# Reshaping an antibody against a helical face of an HPr protein

A methionine from a separate helix sits at one edge of this site, beside a helical face that carries a tyrosine, a glutamine, an asparagine and several charged side chains. The target is a Eubacteriales protein annotated as PTS HPr component phosphorylation site, possibly one domain of it, and the binder is an antibody Fv. Every complex here is a computed model, so the binding outcomes are predictions too.

Target: MLKKTYLINLSNINDLQNFVNDLNNMVVSDVDAMVGRYTIDAKSVLGMMSICNKNITVGIHSCSSYDFQCFKNICEKYEVTE

Starting design: VH: QVQLQESGPGLVAPSQSLSITCTVSGFSLTKSDVNWVRQPPGKGLEWLGMIESDGDTYYNSALKSRLSISKDNSKSQVFLKMNSLHTDDTARYYCARKVKIKGFYWGQGTTVTVSS VL: DIVLTQSPASLSASVGETVTITCRASGNVQDYLAWYQQKQGKSPQLLVYYSDKLADGVPSRFSGSGSGTQYSLKINSLQPDDFGSYYCQHTFILPWTFGGGTKLEIK

The two are predicted to dock like this:
């Protein structure tokens, strides 16, 4: 069960690579990326390459407080705002 | 324009409770986190806690037993309550909006004096 | 808790000088470090976020730098309006904390 979700946009390949690298370096828990009906492993560069420059929902699974705070910080760099 | 305005009691006796209301405009409480910070006279800034857009609350552990943060999204109001006041709680109290990875956007603050 | 230590606690400088204020963190704050200016009787105003990003409307004579546990705010060509107090803040791991402040006075 996902703890919390954020709506983000990874507008170019560098943002995508940085997002995925930050997740792999700083977040132990699994992170899902959801686009339409598909769910992708947000820690997989290959899976994420198809969603560049799209609004995506990302969510972290059951996690420690530290893991969640790192996840939130990473997402806020790319969070879509009104 | 984005605005935050604090409203509090001014003077409060020791051992009583403090209630401060933060009224916001120009943004929705369902899409932003709001933080509380205080500043004793002539001193620095102390983070008290926050309420996230989804209503989750987090508190400075040193004060957690005395603090409660809540909000009313439909009235655009955030509430700070602090119990068992001491004279050391005399300070200017701010509410602040956190904008993503940016820092805080602050209200003007309200001064609370805790004195007999 | 991550403790932020600012130095110096106060300094005096003349208009036109360049000053640097430092902020040392007791743990890595991963560039989630902001700087605020506070004039007497006023609320803090954001200058710099994420270590080196200028907030909107902030003059380019302000600049931030640093990483890990060591951060700095530099003010080139001081103007009369720049005198006041400056605070660093981290927003990495809760609780979020502020530095003790630096008071910048006109010489």
């Amino acid at each position: 069960m996902l703890k919390k979700t954020y709506l983000i946009n990874l507008s170019n390949i560098n943002d995508l690579q940085n997002f995925v690298n930050d997740l792999n370096n700083m977040v132990v828990s699994d992170v899902d990326a959801m686009v339409g009906r598909y769910t992708i492993d947000a820690k997989s560069v290959l899976g994420m390459m198809s969603i560049c420059n799209k609004n995506i929902t990302v969510g972290i699974h059951s996690c420690s407080s530290y893991d969640f705070q790192c996840f939130k910080n990473i997402c806020e760099k790319y969070e879509v705002t009104e | 324009q984005v605005q935050l305005q604090e409203s509090g009691p001014g003077l409060v006796a020791p051992s009583q409770s403090l209630s401060i209301t933060c009224t916001v405009s120009g943004f929705s409480l369902t899409k932003s986190d709001v933080n509380w910070v205080r500043q004793p006279p002539g001193k620095g800034l102390e983070w008290l806690g926050m309420i996230e857009s989804d209503g989750d609350t987090y508190y400075n552990s040193a004060l957690k037993s005395r603090l409660s943060i809540s909000k009313d999204n439909s009235k655009s109001q955030v509430f700070l309550k602090m119990n068992s006041l001491h004279t050391d709680d005399t300070a200017r109290y701010y509410c602040a909006r956190k904008v993503k990875i940016k820092g805080f956007y602050w209200g003007q603050g309200t001064t609370v004096t805790v004195s007999s | 808790d991550i403790v932020l230590t600012q130095s110096p606690a106060s300094l005096s400088a003349s208009v036109g000088e360049t000053v640097t204020i430092t902020c040392r963190a007791s743990g890595n704050v991963q560039d989630y470090l902001a700087w605020y200016q506070q004039k007497q009787g006023k609320s803090p105003q954001l200058l710099v976020y994420y270590s080196d990003k200028l907030a909107d409307g902030v003059p380019s004579r302000f600049s931030g730098s640093g990483s890990g546990t060591q951060y700095s705010l530099k003010i080139n060509s001081l103007q009369p309006d720049d005198f006041g107090s400056y605070y660093c803040q981290h927003t990495f791991i809760l609780p979020w904390t502020f530095g003790g402040g630096t008071k910048l006075e006109i010489k």

Numbering is sequential along each chain, with no antibody scheme applied. Binder residues carry VH or VL, and unprefixed residues are the target's.

At the start, VH supplies most of the charge pairing: acidic residues in CDR-H1 and CDR-H2 meet K4 and K72, while VH K98 meets E76. VL lies against M26 and along the helix from Y66 to K77. Each variant is built on the working design, the best so far, and compared with it.

## VH D56G, VH Y58F and VL Y50A

There is reason to expect that these swaps weaken binding. VL Y50, in CDR-L2, lies against K77 and hydrogen-bonds to it, and alanine is too short for either job. VH G56 gives up a salt bridge to K4, while VH F58 loses the tyrosine's faint contact with K4 and F68. Any of these losses could contribute, and the working design stands.

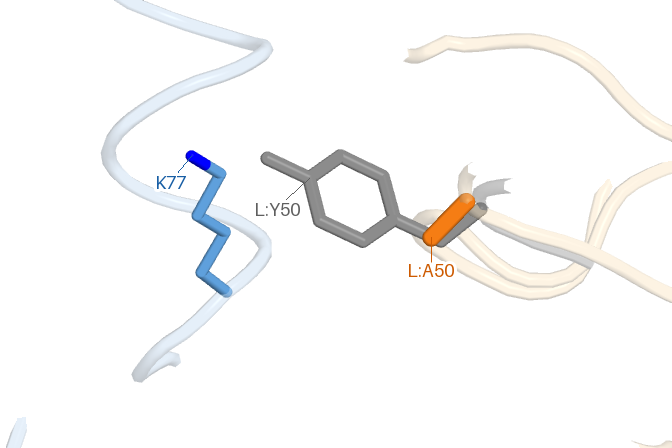
VL Y50A beside K77, with the old side chain gray, the new one orange and the target's residues blue. Throughout, dashed lines are the polar contacts of just the one model drawn; the discussion ignores those that don't recur across predictions.

## VH D33Y, VH Y58G and VL L94G

In silico, this set should lower affinity sharply, and it is dropped. VH D33 pairs with K72, though it also sits near the like-charged E76, and VL L94 rests on Q69. Tyrosine removes the charge, and the glycines remove side chains altogether. The variant has no reliable placement on the target, so its new contacts cannot be read.

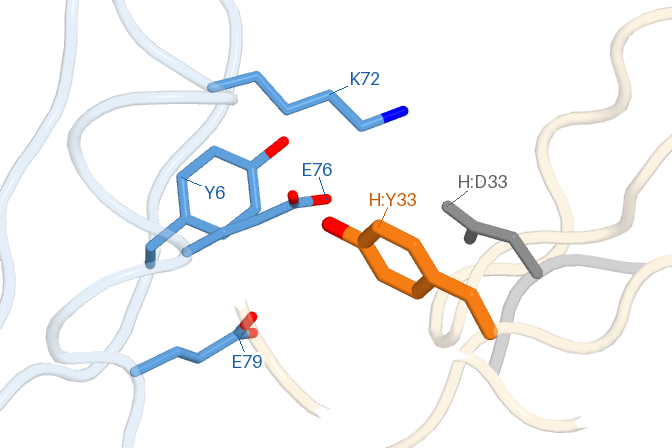
VH D33Y with Y6, K72, E76 and E79.

## VH D33L and VL F92S

As for this pair, the binder ends up binding far worse in the prediction, and neither swap is kept. VL F92, in CDR-L3, covers M26 and C70 while its backbone hydrogen-bonds to N73. Serine offers little to those sulfur-bearing, nonpolar side chains, and VH L33 cannot pair with K72. No convincing complex emerges.

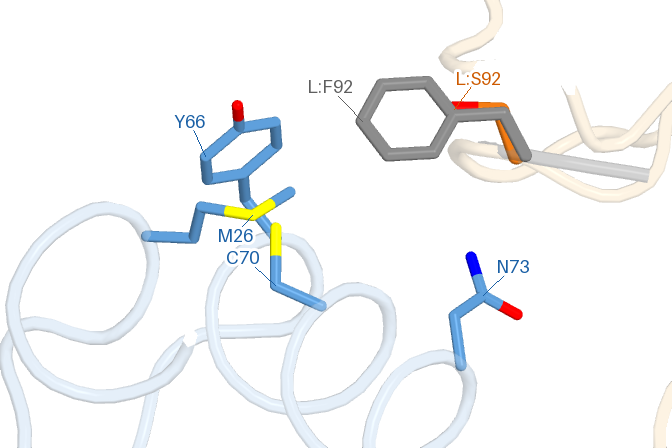
VL F92S with M26, Y66, C70 and N73.

## VL T91N and VL F92I

Think of these swaps as a large predicted downgrade, also discarded. The docking becomes uncertain even with VH untouched. Isoleucine keeps VL position 92 hydrophobic but lacks the ring's reach and flat face, which may matter over M26 and C70. VL T91 only grazes N73, but its replacement could still disturb the loop.

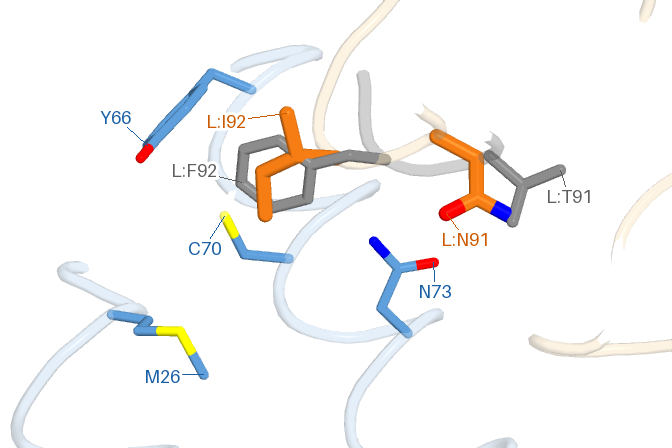
VL F92I and VL T91N with M26, Y66, C70 and N73.

## VH D33R and VH D54S

There is reason to expect much weaker binding from this pair, so the working design stays. Arginine puts a positive charge where VH D33 faces K72, and serine removes the charge that VH D54 offers K4. Repulsion is a plausible contributor, though the model settles on no arrangement in which to check it.

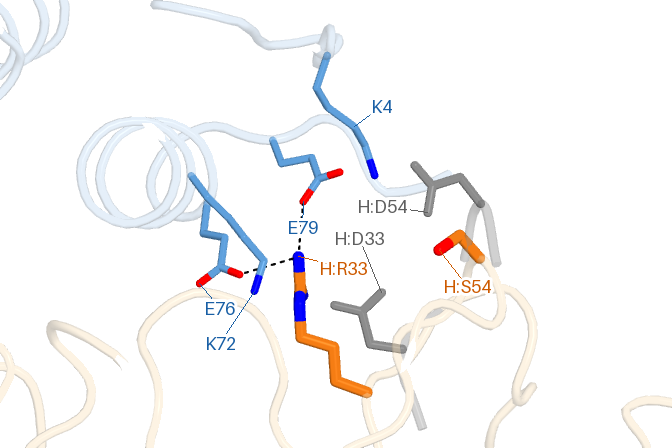
VH D33R and VH D54S with K4, K72, E76 and E79.

## VH K100Q and VH I101M

In silico, these CDR-H3 swaps should leave affinity about where it is, and they are not adopted. VH Q100 reproduces the lysine's hydrogen bond to the E79 backbone and its packing on T81, so the charge seems dispensable here. VH M101 still lies on K77, although it loses the isoleucine's contact with E76.

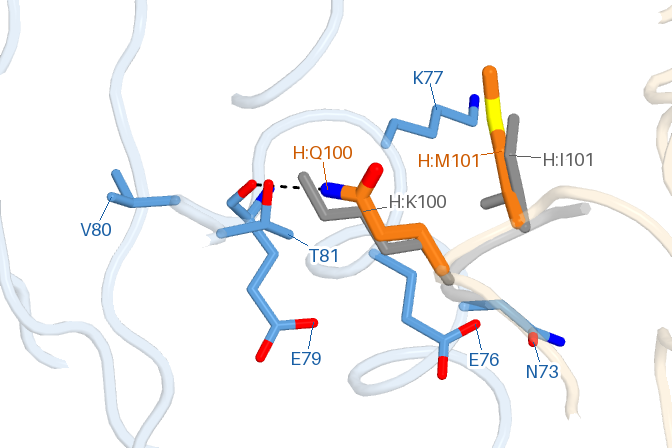
VH K100Q and VH I101M with E76, K77, E79 and T81.

## VH D33N, VL F92P and VL L94E

As for this trio, the binder is predicted to bind far worse, and it is set aside. VH N33 keeps aspartate's shape without the charge for K72. VL P92 removes the ring from M26 and C70 and constrains the backbone, while VL E94 puts a charge where leucine meets Q69. With no dependable model of the complex, the blame cannot be divided.

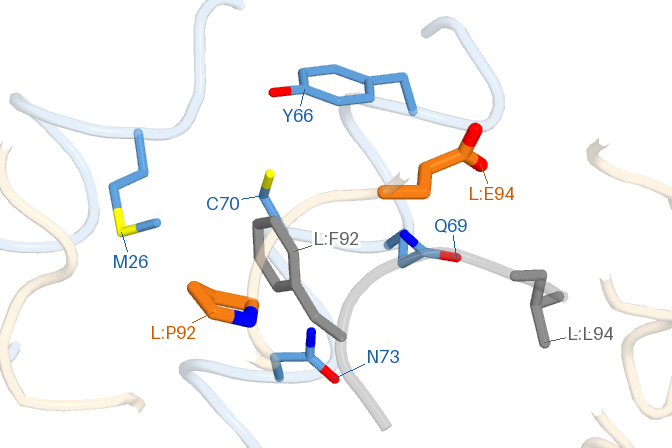
VL F92P and VL L94E with M26, Y66, Q69, C70 and N73.

## VH K31F and VL I93D

Think of this pair as a predicted downgrade, which leaves the working design in place. VH F31 still touches E82, and VL D93 still touches Y66, but a carboxylate is a poorer partner than isoleucine for an aromatic face. Next door, the backbone hydrogen bond from VL L94 to Q69 disappears, suggesting that CDR-L3 sits less well.

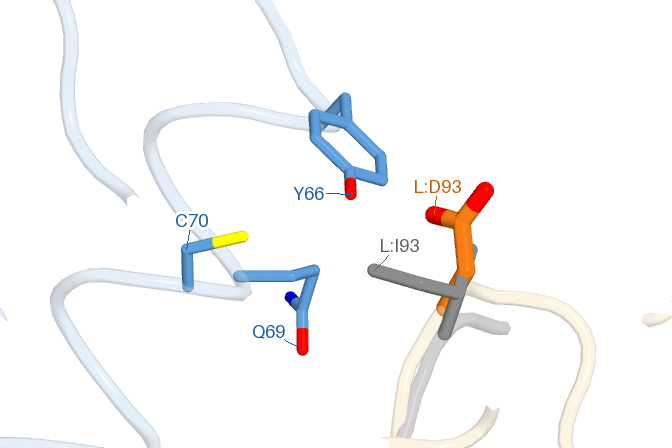
VL I93D with Y66, Q69 and C70.

## VH E52Y, VH D56Y and VH K100N

There is reason to expect that these swaps make binding far weaker, and none is retained. VH E52 bridges K4 and K72, and VH D56 also pairs with K4, so the tyrosines trade complementary charge for bulk. VH N100 shortens the side chain that reaches the E79 backbone. The binder's placement becomes unreliable, leaving these as possible causes only.

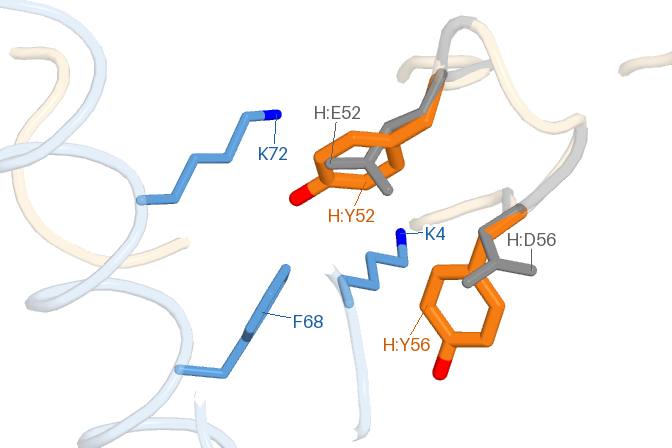
VH E52Y and VH D56Y with K4, F68 and K72, the variant laid onto the earlier design's pose.

## VH D33Y, VH I101L and VL Y50E

In silico, this combination should lower affinity, so it is passed over. VH Y33 leaves K72 to lie against E79 and hydrogen-bond to it, and VH L101 keeps the packing on E76 and K77. VL E50 makes no lasting contact, despite a charge that might suit K77.

Elsewhere, VH K31 gains contact with T81 and VH Y58 with F68, but VH K100 and VL Y32 lose their hydrogen bonds to the backbones of E79 and N73, respectively. The new contacts apparently do not repay the losses.

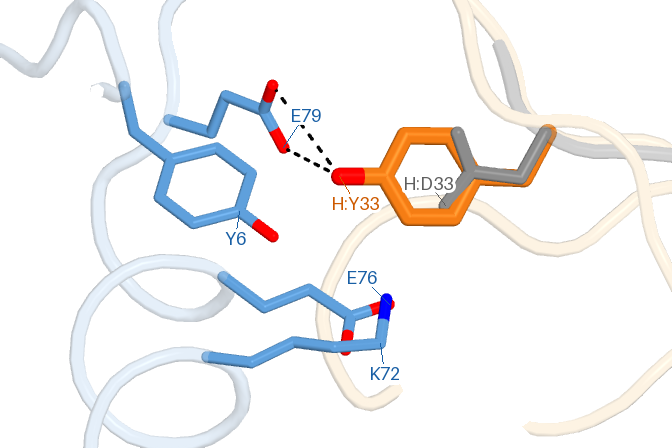
VH D33Y with Y6, K72, E76 and E79, the old binder laid onto the new pose.

## VL Q30H and VL W96Y

As for these swaps, the binder ends up with better predicted binding, and this becomes the working design. VL H30, in CDR-L1, rests on M26 as the glutamine did, and a flat ring may suit methionine better. VL position 96 makes no steady target contact before or after, so any effect there is probably indirect. The contacts do not show which swap helps.

In the new model, VL F92 also reaches Y66, the VL T91 backbone hydrogen-bonds to N73, and VH K31 forms a salt bridge with E82.

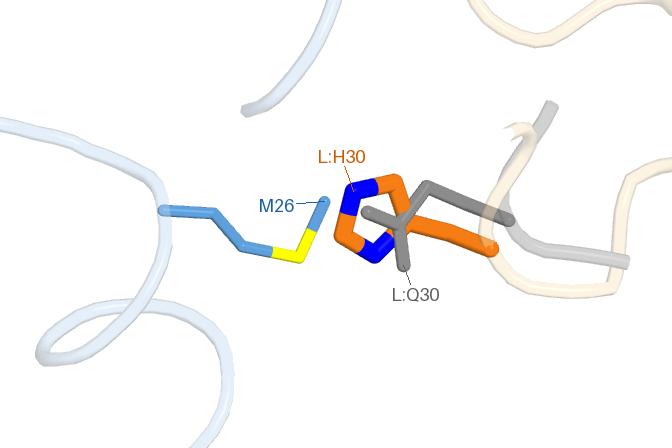
VL Q30H beside M26.

## VH Y58L, VH I101Y and VL I93F

Think of this set as a steep downgrade in predicted binding, not carried forward. VH Y101 still lies on E76 and K77, VL F93 still meets Y66, and VH position 58 stays clear of the target. However, VL F92 loses Y66. Crowding by the larger neighbor is conceivable, but so little changes that the contacts hardly explain the size of the drop.

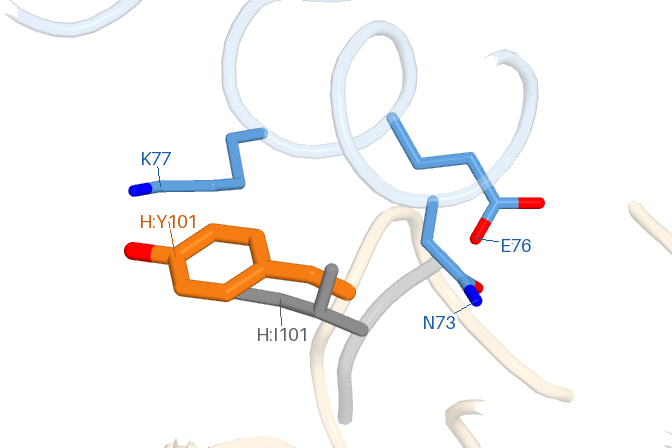
VH I101Y with N73, E76 and K77.

## VH I101L, VL Y32N and VL T91R

There is reason to expect far weaker binding here, and the variant is dropped. VL Y32 spans N73 and K77 and hydrogen-bonds to the N73 backbone, whereas asparagine only brushes N73. VL R91 loses its own backbone bond to N73, so the hold on that residue probably loosens. VH L101 keeps its packing, but VL F92 leaves Y66 and VH K31 loses its salt bridge to E82.

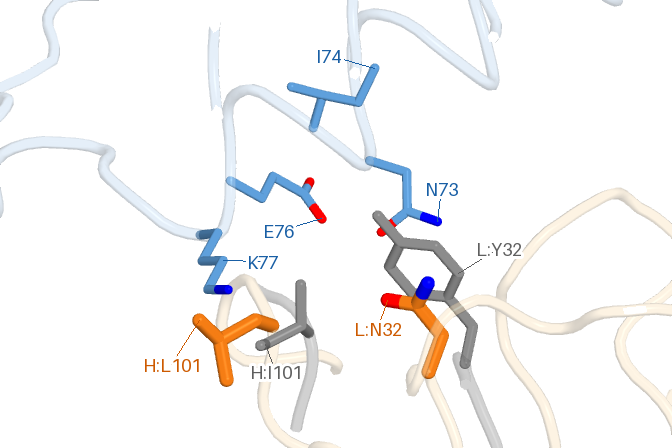
VH I101L and VL Y32N with N73, I74, E76 and K77.

## VH K98Q, VL Y32N and VL F92T

In silico, these swaps should cut affinity heavily, so the working design holds. VH Q98 cannot form the lysine's salt bridge with E76. The VL swaps remove the rings that cover N73 and K77 on one side and M26, Y66 and C70 on the other. No trustworthy complex results, as with every earlier variant lacking VL F92.

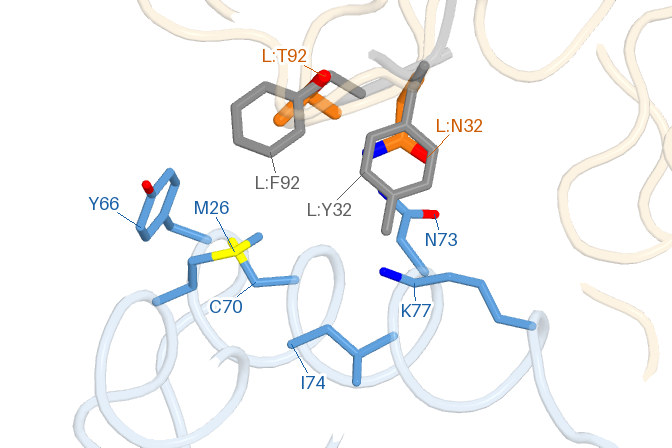
VL F92T and VL Y32N with M26, Y66, C70, N73 and K77.

## VH K31R, VH E52F and VH D54E

As for this group, the binder is expected to bind about as well as before, and it is not taken up. VH R31 loses E82, VH E54 loses K4, and VH F52 trades salt bridges with K4 and K72 for packing on K72. VH K100 gains a hydrogen bond to T81.

Either the new contacts compensate or these charge pairs, probably exposed to water, are worth little. Losing the charge of VH E52 therefore seems insufficient to explain the earlier result with tyrosine.

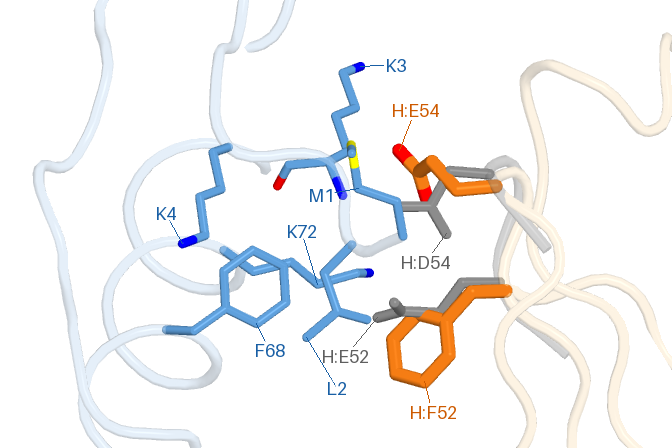
VH E52F and VH D54E with K4, F68 and K72.

## VH K31R, VL Y32M and VL Y50I

Think of these swaps as a major predicted downgrade, and none is kept. VL M32 still touches N73, but it loses K77 and has no hydroxyl for the N73 backbone. VL I50 loses K77 too. VH R31 again lets go of E82, but it also appears in the preceding neutral variant, which points toward the missing tyrosines.

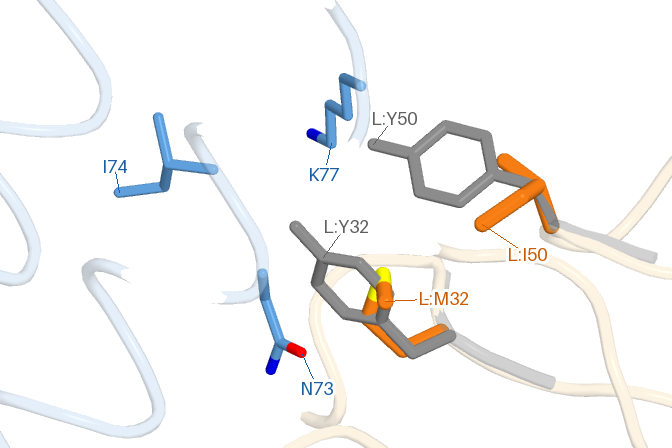
VL Y32M and VL Y50I with N73, I74 and K77.

## VH E52D, VL I93V and VL L94T

There is reason to expect that this trio strengthens binding, and it becomes the working design. VL T94 keeps the backbone hydrogen bond and packing with Q69 and adds a side-chain hydrogen bond, which leucine cannot make. VL V93 retains Y66 and now touches Q69 too.

The shorter VH D52 gives up its salt bridges and only skims K72, and VH K31 no longer pairs with E82. A closer fit around Q69 plausibly outweighs those losses, although no swap is tested alone.

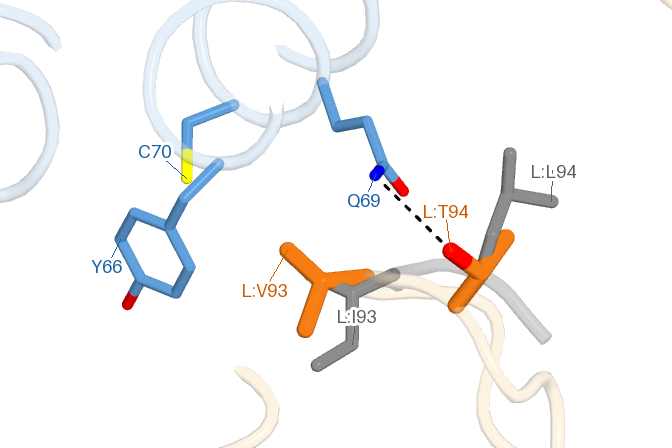
VL I93V and VL L94T with Y66, Q69 and C70.

## VL S51A and VL T91I

In silico, this pair should make little difference to affinity, and the working design is unchanged. VL position 51 has no steady target contact as serine or alanine. VL I91 keeps the hydrogen bond to N73, which uses the binder's backbone and needs no threonine hydroxyl. Isoleucine's similar branching may preserve the loop's shape.

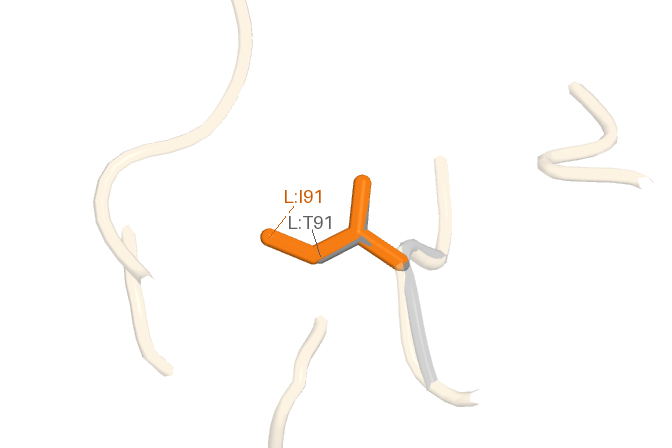
VL T91I, with no target residue close enough to be drawn.

## The best design and what the target wants

The best design carries VH E52D with VL Q30H, I93V, L94T and W96Y. Its modeled interface is confident, and its predicted binding is far better than that of the start.

Final design: VH: QVQLQESGPGLVAPSQSLSITCTVSGFSLTKSDVNWVRQPPGKGLEWLGMIDSDGDTYYNSALKSRLSISKDNSKSQVFLKMNSLHTDDTARYYCARKVKIKGFYWGQGTTVTVSS VL: DIVLTQSPASLSASVGETVTITCRASGNVHDYLAWYQQKQGKSPQLLVYYSDKLADGVPSRFSGSGSGTQYSLKINSLQPDDFGSYYCQHTFVTPYTFGGGTKLEIK

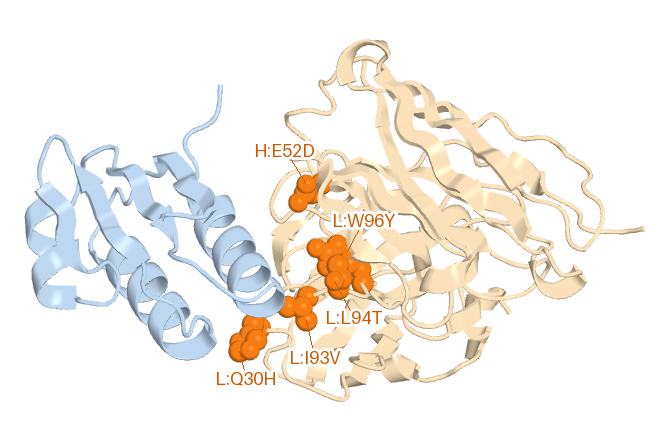
The whole final complex, target pale blue and binder pale orange, with side chains that differ from the start as orange spheres.

Because the swaps come in groups, preferences at single positions are inferences. The predictions favor aromatic cover along the helix: VL F92 over M26, Y66 and C70, VL Y32 at N73, and VL Y50 at K77. Every variant replacing one of these fares worse. They also favor compact branched residues in CDR-L3, with nonpolar VL V93 against Y66 and hydroxyl-bearing VL T94 at Q69, along with intact backbone bonds from VL positions 91 and 92 to N73. VL H30 appears to suit M26.

In VH, the predictions favor an acid at position 33 facing K72 and a moderately sized hydrophobic residue at 101 against the helix. VH K100 ends up paired with E79 and VH D54 with K4, but these charges look negotiable, as do those at VH positions 31 and 52. The models argue against removing the VL rings, neutralizing or reversing VH D33, and putting an acid or a bulky ring at VL position 93.